The target was an FkbM family methyltransferase from Pseudomonadota, possibly a single domain of it.

Target sequence: MWLTEALAATLRPGMVFADVGANLGYFTLLAADLVGSQGRVHAFEPNPPIAGRLRRSVQVNGFAERVSLHECGLSDV

Starting nanobody, numbered sequentially along the chain: QVQLVESGGGSVQAGGSLRLSCVASGDTFSNYVYGWFRQAPGKEREGVAALLPRVDFTYYADSVKGRFTVSLDNAKNTVYLQMNSLKPEDTALYYCAAMRMGKLFNLGPESFDYWGQGTQVTVSA

Backbone model:
């Protein structure tokens, strides 16, 4: 997958990453793994049932301390 | 596509306050992620704060949490950095930066495509 390759090539331990429209968390979990315990991932997912499943996936994968889940999406500013 | 002009830097005694401004022009203001970065002599450029207008989210480095506040004025296409309780270690060249908001991005300086010239902040003991 080209996006997976791009993320693996650019993300380093300690980085702060954003996943806007995180959905079920494929890229959130990949980024959390790549940025490591000193990094941070901010995931944005407005749909409550999907965000709930993402939160569980984050916990099960041991990333609860490095992933911040925000239940919001794009808005006009 | 976007031009950034910082202002508001200067010299202040420890404990003082400064407000930096960054005026963005040349494209739609809300389509961008804005960041404040700083670089002290002999150190790497580091992220200070970021603002993601489209998801109403702000981010702060741990070293400035509670002291610095980022905000915006959409009518003036301006991003602000209010710096309170300044310390000598906050002395640095401060940059406003921008990138088009995507779905997947990191907040490190390498992700930002547009940069202002920087404004010096000097905090004396």
């Amino acid at each position: 997958m080209w996006l997976t390759e791009a993320l693996a090539a650019t993300l380093r331990p300690g980085m702060v990453f954003a996943d806007v429209g995180a959905n079920l968390g494929y890229f959130t979990l990949l980024a959390a793994d790549l940025v490591g315990s000193q990094g941070r991932v901010h995931a944005f997912e407005p749909n409550p049932p999907i965000a709930g499943r993402l939160r569980r996936s984050v916990q099960v994968n041991g990333f609860a301390e490095r992933v911040s889940l925000h239940e919001c999406g794009l808005s006009d500013v | 596509q976007v031009q950034l002009v910082e202002s508001g830097g200067g010299s202040v005694q420890a404990g003082g306050s400064l407000r930096l401004s960054c005026v963005a022009s040349g494209d739609t203001f809300s389509n961008y992620v804005y960041g404040w970065f700083r670089q002290a002599p002999g150190k790497e450029r580091e992220g200070v704060a970021a603002l993601l207008p489209r998801v109403d989210f702000t981010y702060y480095a741990d070293s400035v949490k509670g002291r610095f506040t980022v905000s915006l004025d959409n009518a003036k296409n301006t991003v602000y950095l209010q710096m309170n309780s300044l310390k000598p270690e906050d002395t640095a060249l401060y940059y406003c930066a921008a990138m088009r908001m995507g779905k997947l991005f990191n907040l490190g300086p390498e992700s930002f495509d547009y940069w202002g010239q920087g404004t010096q902040v000097t905090v004396s003991a």

All structures and outcomes here were computed, not measured.

The first step made L52V/L104G in the binder. L52, in CDR2, lay against target F44, and L104, in CDR3, against target L3, F17, D19 and F27. With both changes in place, the binder was predicted to fall far short of the baseline, the best design so far. No reliable pose emerged. Both changes removed hydrophobic bulk, and either could have been responsible.

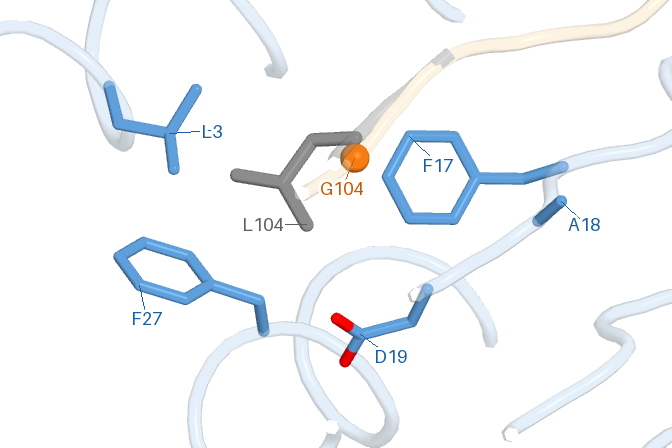
L104G near target L3, F17, D19 and F27, with the old side chain gray, the new one orange and the target blue. Only one of the repeated predictions is pictured each time, with dashes for its possible hydrogen bonds; some don't hold up in repeat predictions, and the text doesn't count them.

Next came L107N/E110R in CDR3. L107 had packed against target V16 and shared a backbone hydrogen bond with it, while E110 grazed target M15. The pair was predicted to reduce affinity sharply. The complex could not be modelled with confidence, so a polar group beside V16 and the charge reversal both remained suspects.

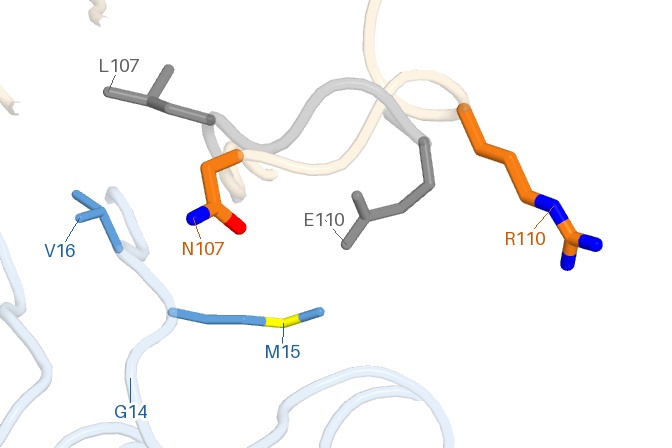
L107N/E110R beside target G14, M15 and V16.

L104I/F105L altered L104 along with its neighbor F105, which had a backbone hydrogen bond to target A18 and touched target A18 and V20. Recognition was expected to deteriorate. I104 kept the leucine's partners, but L105 no longer reached V20. Binder M101 also lost target L74, while binder N106 gained target L11. Thinner packing may have contributed.

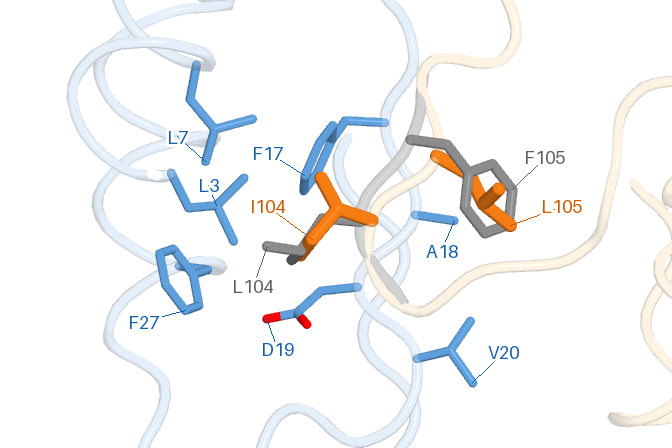
L104I/F105L among target L3, F17, A18, D19, V20 and F27.

Y59R replaced a CDR2 tyrosine that rested on target V16. The variant's predicted binding greatly underperformed the baseline. No dependable pose was found, possibly because a flexible, charged side chain made poor cover for a nonpolar valine.

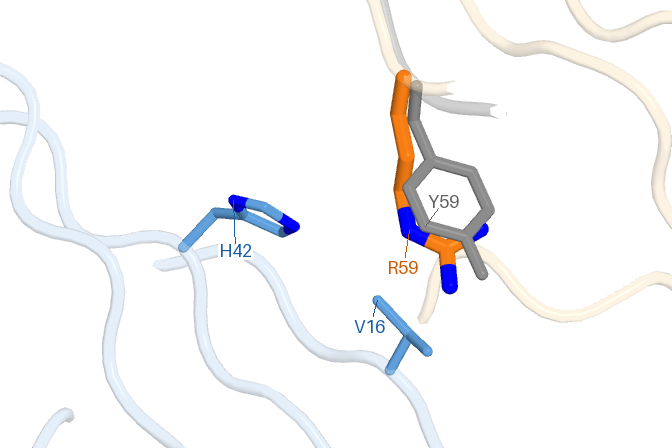
Y59R near target V16 and H42.

N106W enlarged a CDR3 residue that touched target M15 and F17. With it in place, the binder appeared weaker than the baseline in the prediction. The tryptophan kept both partners and added target T10 and L11, so the contacts did not explain the loss.

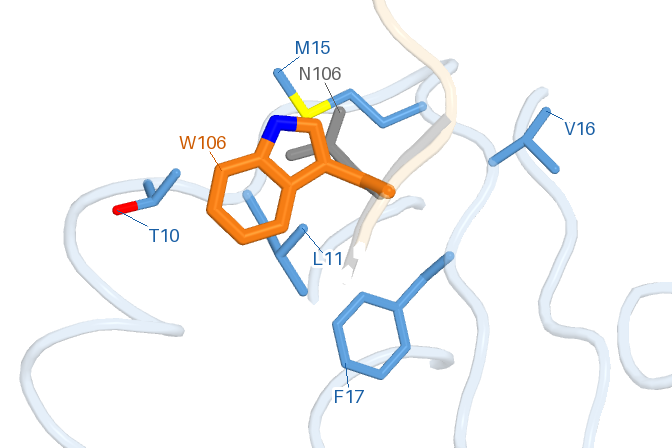
N106W with target T10, L11, M15 and F17.

Y59W put a larger aromatic in place of the tyrosine on target V16. Compared with the baseline, it was predicted to reduce affinity. W59 still lay against V16, and the extra ring found no new partner, leaving the cause unclear.

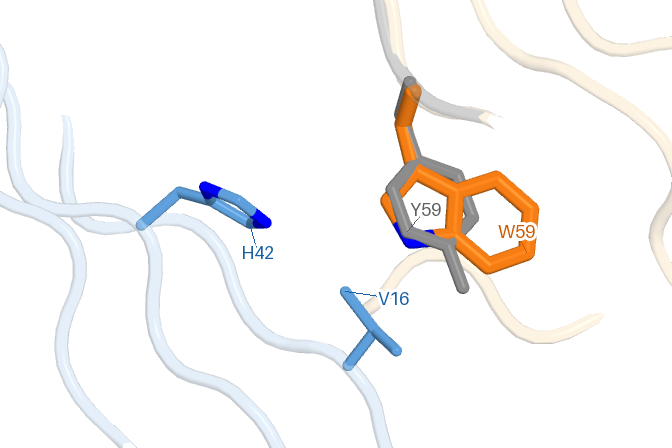
Y59W beside target V16 and H42.

G102R/K103R placed two arginines in CDR3. G102 had only brushed target V20, while K103 shared a backbone hydrogen bond with it. Recognition was predicted to improve, and this design became the baseline. R102 stayed at the margin, but R103 kept the backbone bond and added side-chain hydrogen bonds to the backbone of target V20 and G21. Arginine's several donors plausibly suited these exposed carbonyls, although neither change was tried alone.

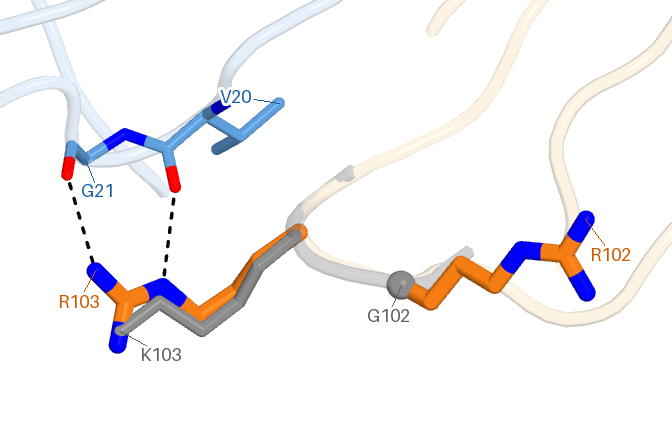
G102R/K103R at target V20 and G21.

L104I was then made alone, at the leucine lying against target L3, F17, D19 and F27. This variant's modelled binding fell far below the baseline. The isoleucine gained target L7 but lost F27. Branching nearer the backbone probably fitted the site less well, even with size and hydrophobicity unchanged.

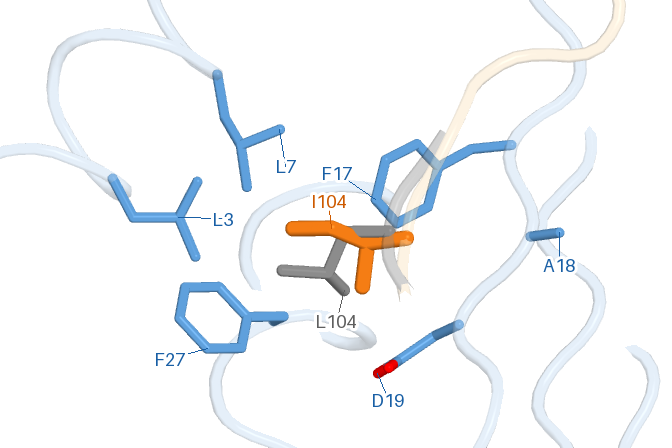
L104I among target L3, L7, F17, D19 and F27.

L52Y/F105V enlarged the CDR2 leucine on target F44 and shrank the phenylalanine that packed and hydrogen-bonded with target A18. With these in place, the binder was predicted to trail the baseline badly. No confident model resulted, so crowding at 52 could not be distinguished from lost packing at 105.

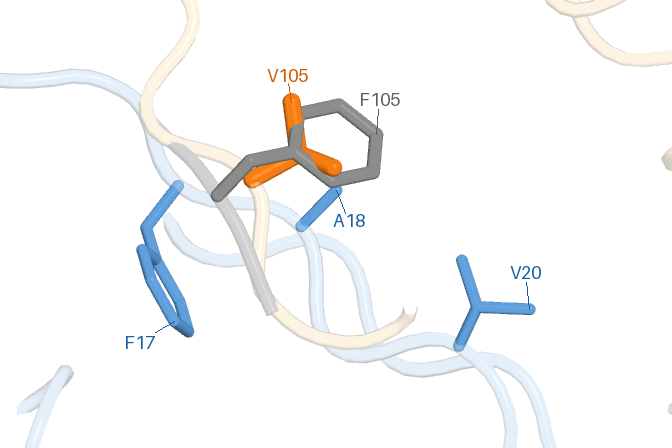
F105V near target F17, A18 and V20.

Y59L/F105L exchanged the aromatics on target V16 and A18 for leucines. The pair was predicted to roughly preserve affinity, and the baseline stayed. L59 left V16 and only skimmed target H42, L105 kept its bond and packing with A18, and binder N106 picked up target L11. Neither ring seemed indispensable in this combination.

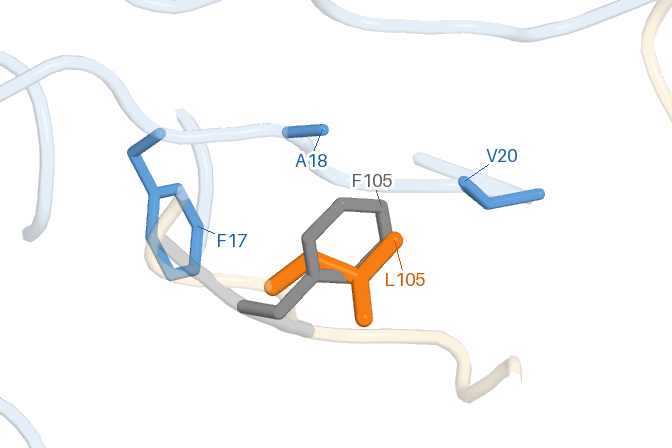
F105L beside target F17, A18 and V20.

V55N made a polar residue of the CDR2 valine that sat against target F44, G73 and L74. Recognition was expected to worsen. The asparagine hydrogen-bonded to the G73 backbone and still touched L74, but lost F44, and binder R54 lost a hydrogen bond to the backbone of target S75. The new bond apparently did not repay those losses.

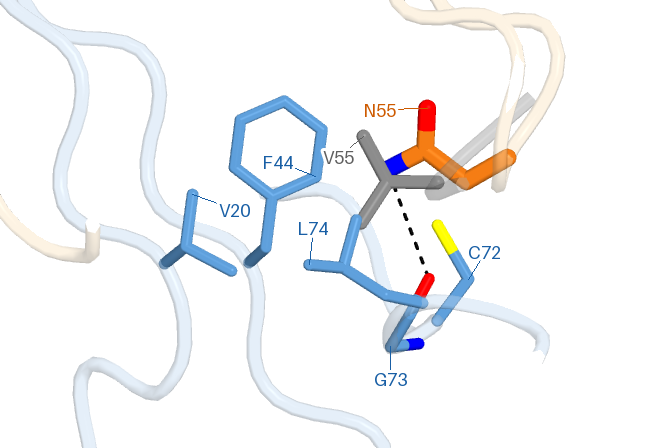
V55N with target F44, G73 and L74.

V55L lengthened that same valine on target F44, G73 and L74. The variant's predicted binding outperformed the baseline, and the change was carried forward. Leucine kept all three partners and also reached target V20, probably filling the hydrophobic patch more completely.

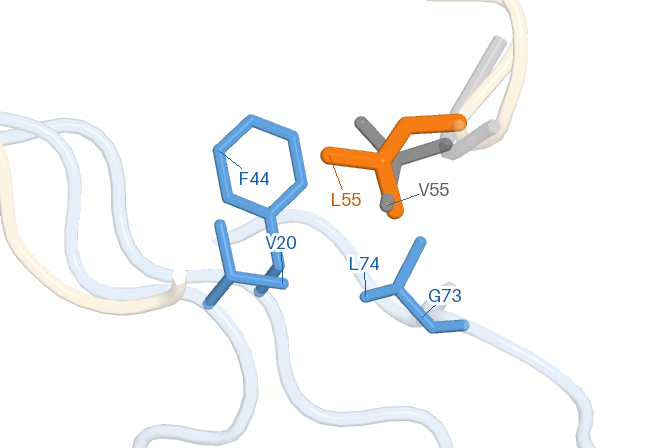
V55L against target V20, F44, G73 and L74.

L55F/N106I changed the new leucine, on target V20, F44, G73 and L74, and the asparagine, now touching only target M15. With both in place, the binder was computed to underperform the baseline. F55 kept V20 and F44 but traded G73 and L74 for target C72. I106 added target L11, and binder L52 regained F44. The rigid ring may have fitted less well, though its effect was not isolated.

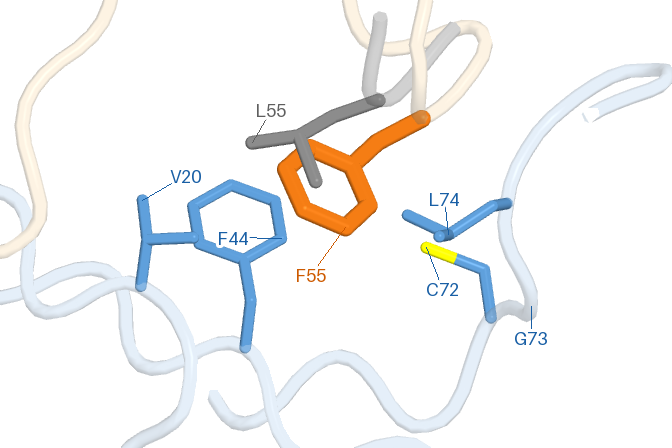
L55F among target V20, F44, C72, G73 and L74.

L104V shortened the leucine on target L3, F17, D19 and F27. It was predicted to lower affinity relative to the baseline. Valine lost F27, as the lone isoleucine had. Binder F105 regained target V20, but R103 lost its side-chain bond to that residue's backbone. Leucine's reach toward F27 again seemed to matter.

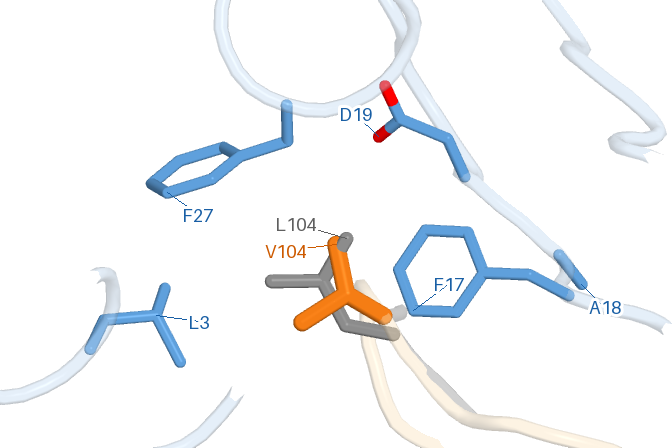
L104V near target L3, F17, D19 and F27.

Y32W/Y59W replaced two tyrosines, Y32 in CDR1, which had no consistent target contact, and Y59 on target V16. Recognition was predicted to improve, and the pair joined the baseline. W32 likewise made no lasting contact, W59 stayed on V16, and binder L104 lost target L3, none of which explained the gain. Y59W alone had been unfavorable on an earlier baseline, so W32 or the intervening changes may have altered its effect.

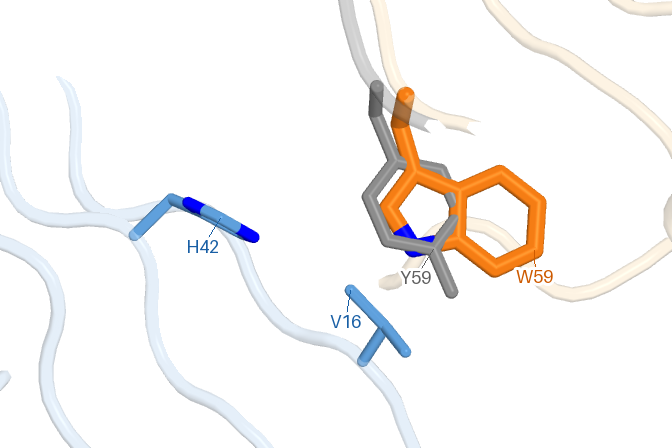
Y59W next to target V16 and H42.

R54G/L104P removed a CDR2 arginine lying on target L74 and put proline where leucine touched target F17, D19 and F27. The variant's modelled binding lagged far behind the baseline. G54 barely met the target, and P104 gained target L3 and L7 but lost F27. Binder R103 packed against target V20 but lost their backbone bond, and N106 moved from target M15 to F17. Proline may have distorted the loop's backbone pairing, though the missing arginine could also have counted.

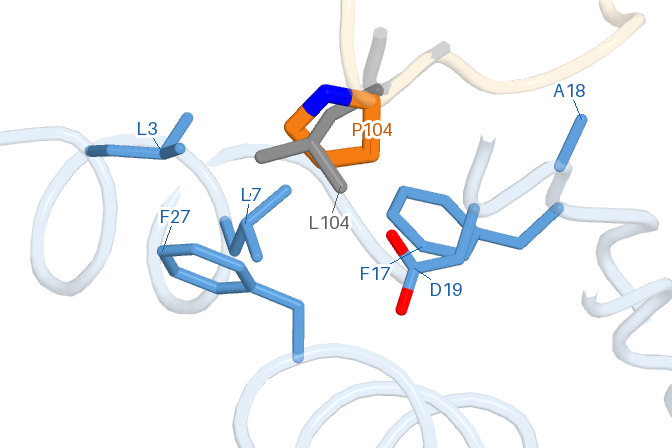
L104P among target L3, L7, F17, D19 and F27.

F57Y added a hydroxyl to the CDR2 ring nestled against target H42, F44 and H70. With it in place, the binder was predicted to be much weaker than the baseline. Tyrosine kept all three partners and hydrogen-bonded to H42, while binder N106 lost target M15. Burying the hydroxyl may have cost more than the bond returned, but the contacts hardly accounted for so large a drop.

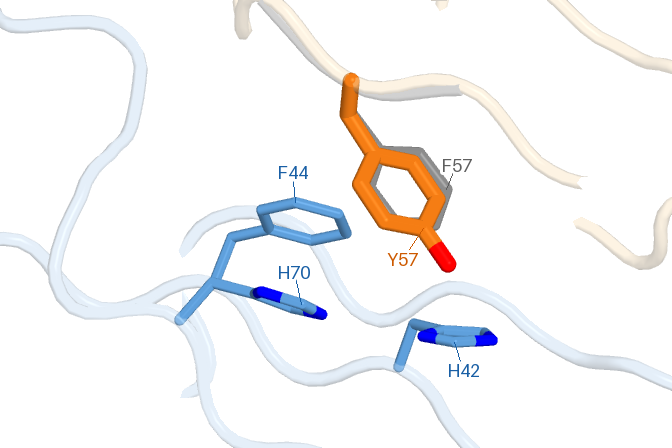
F57Y against target H42, F44 and H70.

L55F/F57L swapped two CDR2 side chains, the leucine on target V20, F44 and G73 and the phenylalanine on target H42, F44 and H70. The swap was predicted to reduce affinity greatly. L57 kept the ring's partners, F55 exchanged V20 for target C72, and binder R54 and N106 lost target L74 and M15, respectively. Shape at each position evidently mattered beyond overall hydrophobicity.

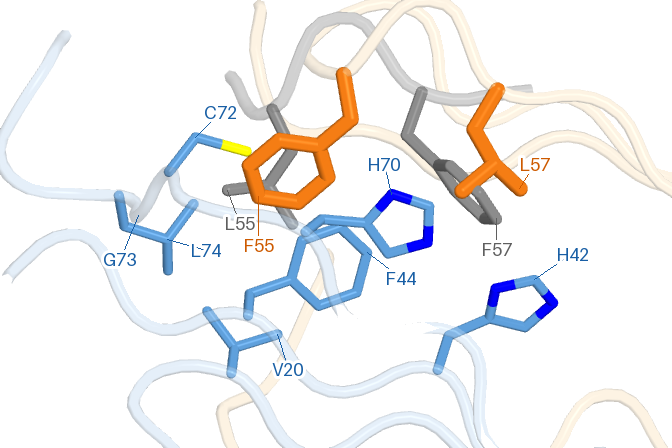
L55F/F57L with target V20, H42, F44, H70, C72 and G73.

L107Y enlarged the CDR3 leucine that packed against target V16 and bonded to its backbone. Recognition was expected to deteriorate severely. Tyrosine kept both interactions and spread onto target F17 and A18, while binder N106 lost target M15. The ring may have nudged the loop out of position despite touching more of the target.

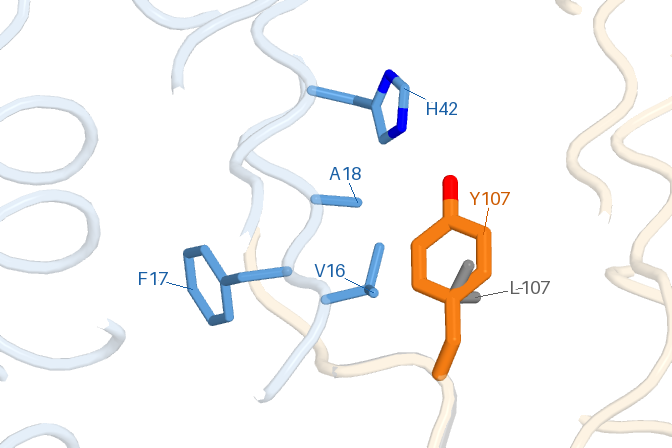
L107Y beside target V16, F17 and A18.

The best design overall carried Y32W/V55L/Y59W/G102R/K103R. It was predicted to bind far better than the starting nanobody, with a confidently modelled interface.

Final sequence: QVQLVESGGGSVQAGGSLRLSCVASGDTFSNWVYGWFRQAPGKEREGVAALLPRLDFTWYADSVKGRFTVSLDNAKNTVYLQMNSLKPEDTALYYCAAMRMRRLFNLGPESFDYWGQGTQVTVSA

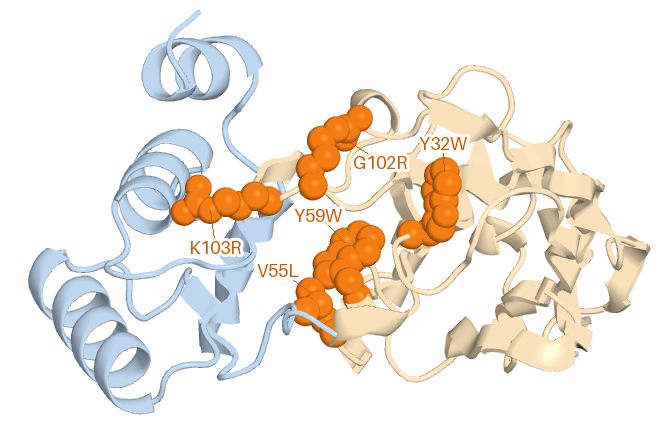
The whole final complex, with the target pale blue, the binder pale orange and the side chains that differ from the start as orange spheres.

Against this target, the predictions favored a CDR3 paired with the strand from target V16 to V20, through backbone hydrogen bonds at binder 103, 105 and 107. Arginine at 103, introduced together with R102, added a bond to the target G21 backbone. Leucine was preferred at 104, facing target F17, D19 and F27, and at 107, on target V16. Position 105 held phenylalanine, though leucine was tolerated alongside Y59L, and no replacement tried improved on asparagine at 106.

In CDR2, the predictions favored leucine at 55, spanning target V20, F44 and G73, and phenylalanine at 57, against target H42, F44 and H70. R54 covered target L74. Tryptophan at 59 was favored only in the later design that also carried W32.

The predictions argued against shorter or β-branched residues at 104, a polar residue at 55, a hydroxyl at 57, arginine at 59, and large aromatics at 106 or 107. Several of these added a contact or hydrogen bond and still lowered predicted affinity, so close-fitting nonpolar side chains around an intact backbone pairing were the better guide.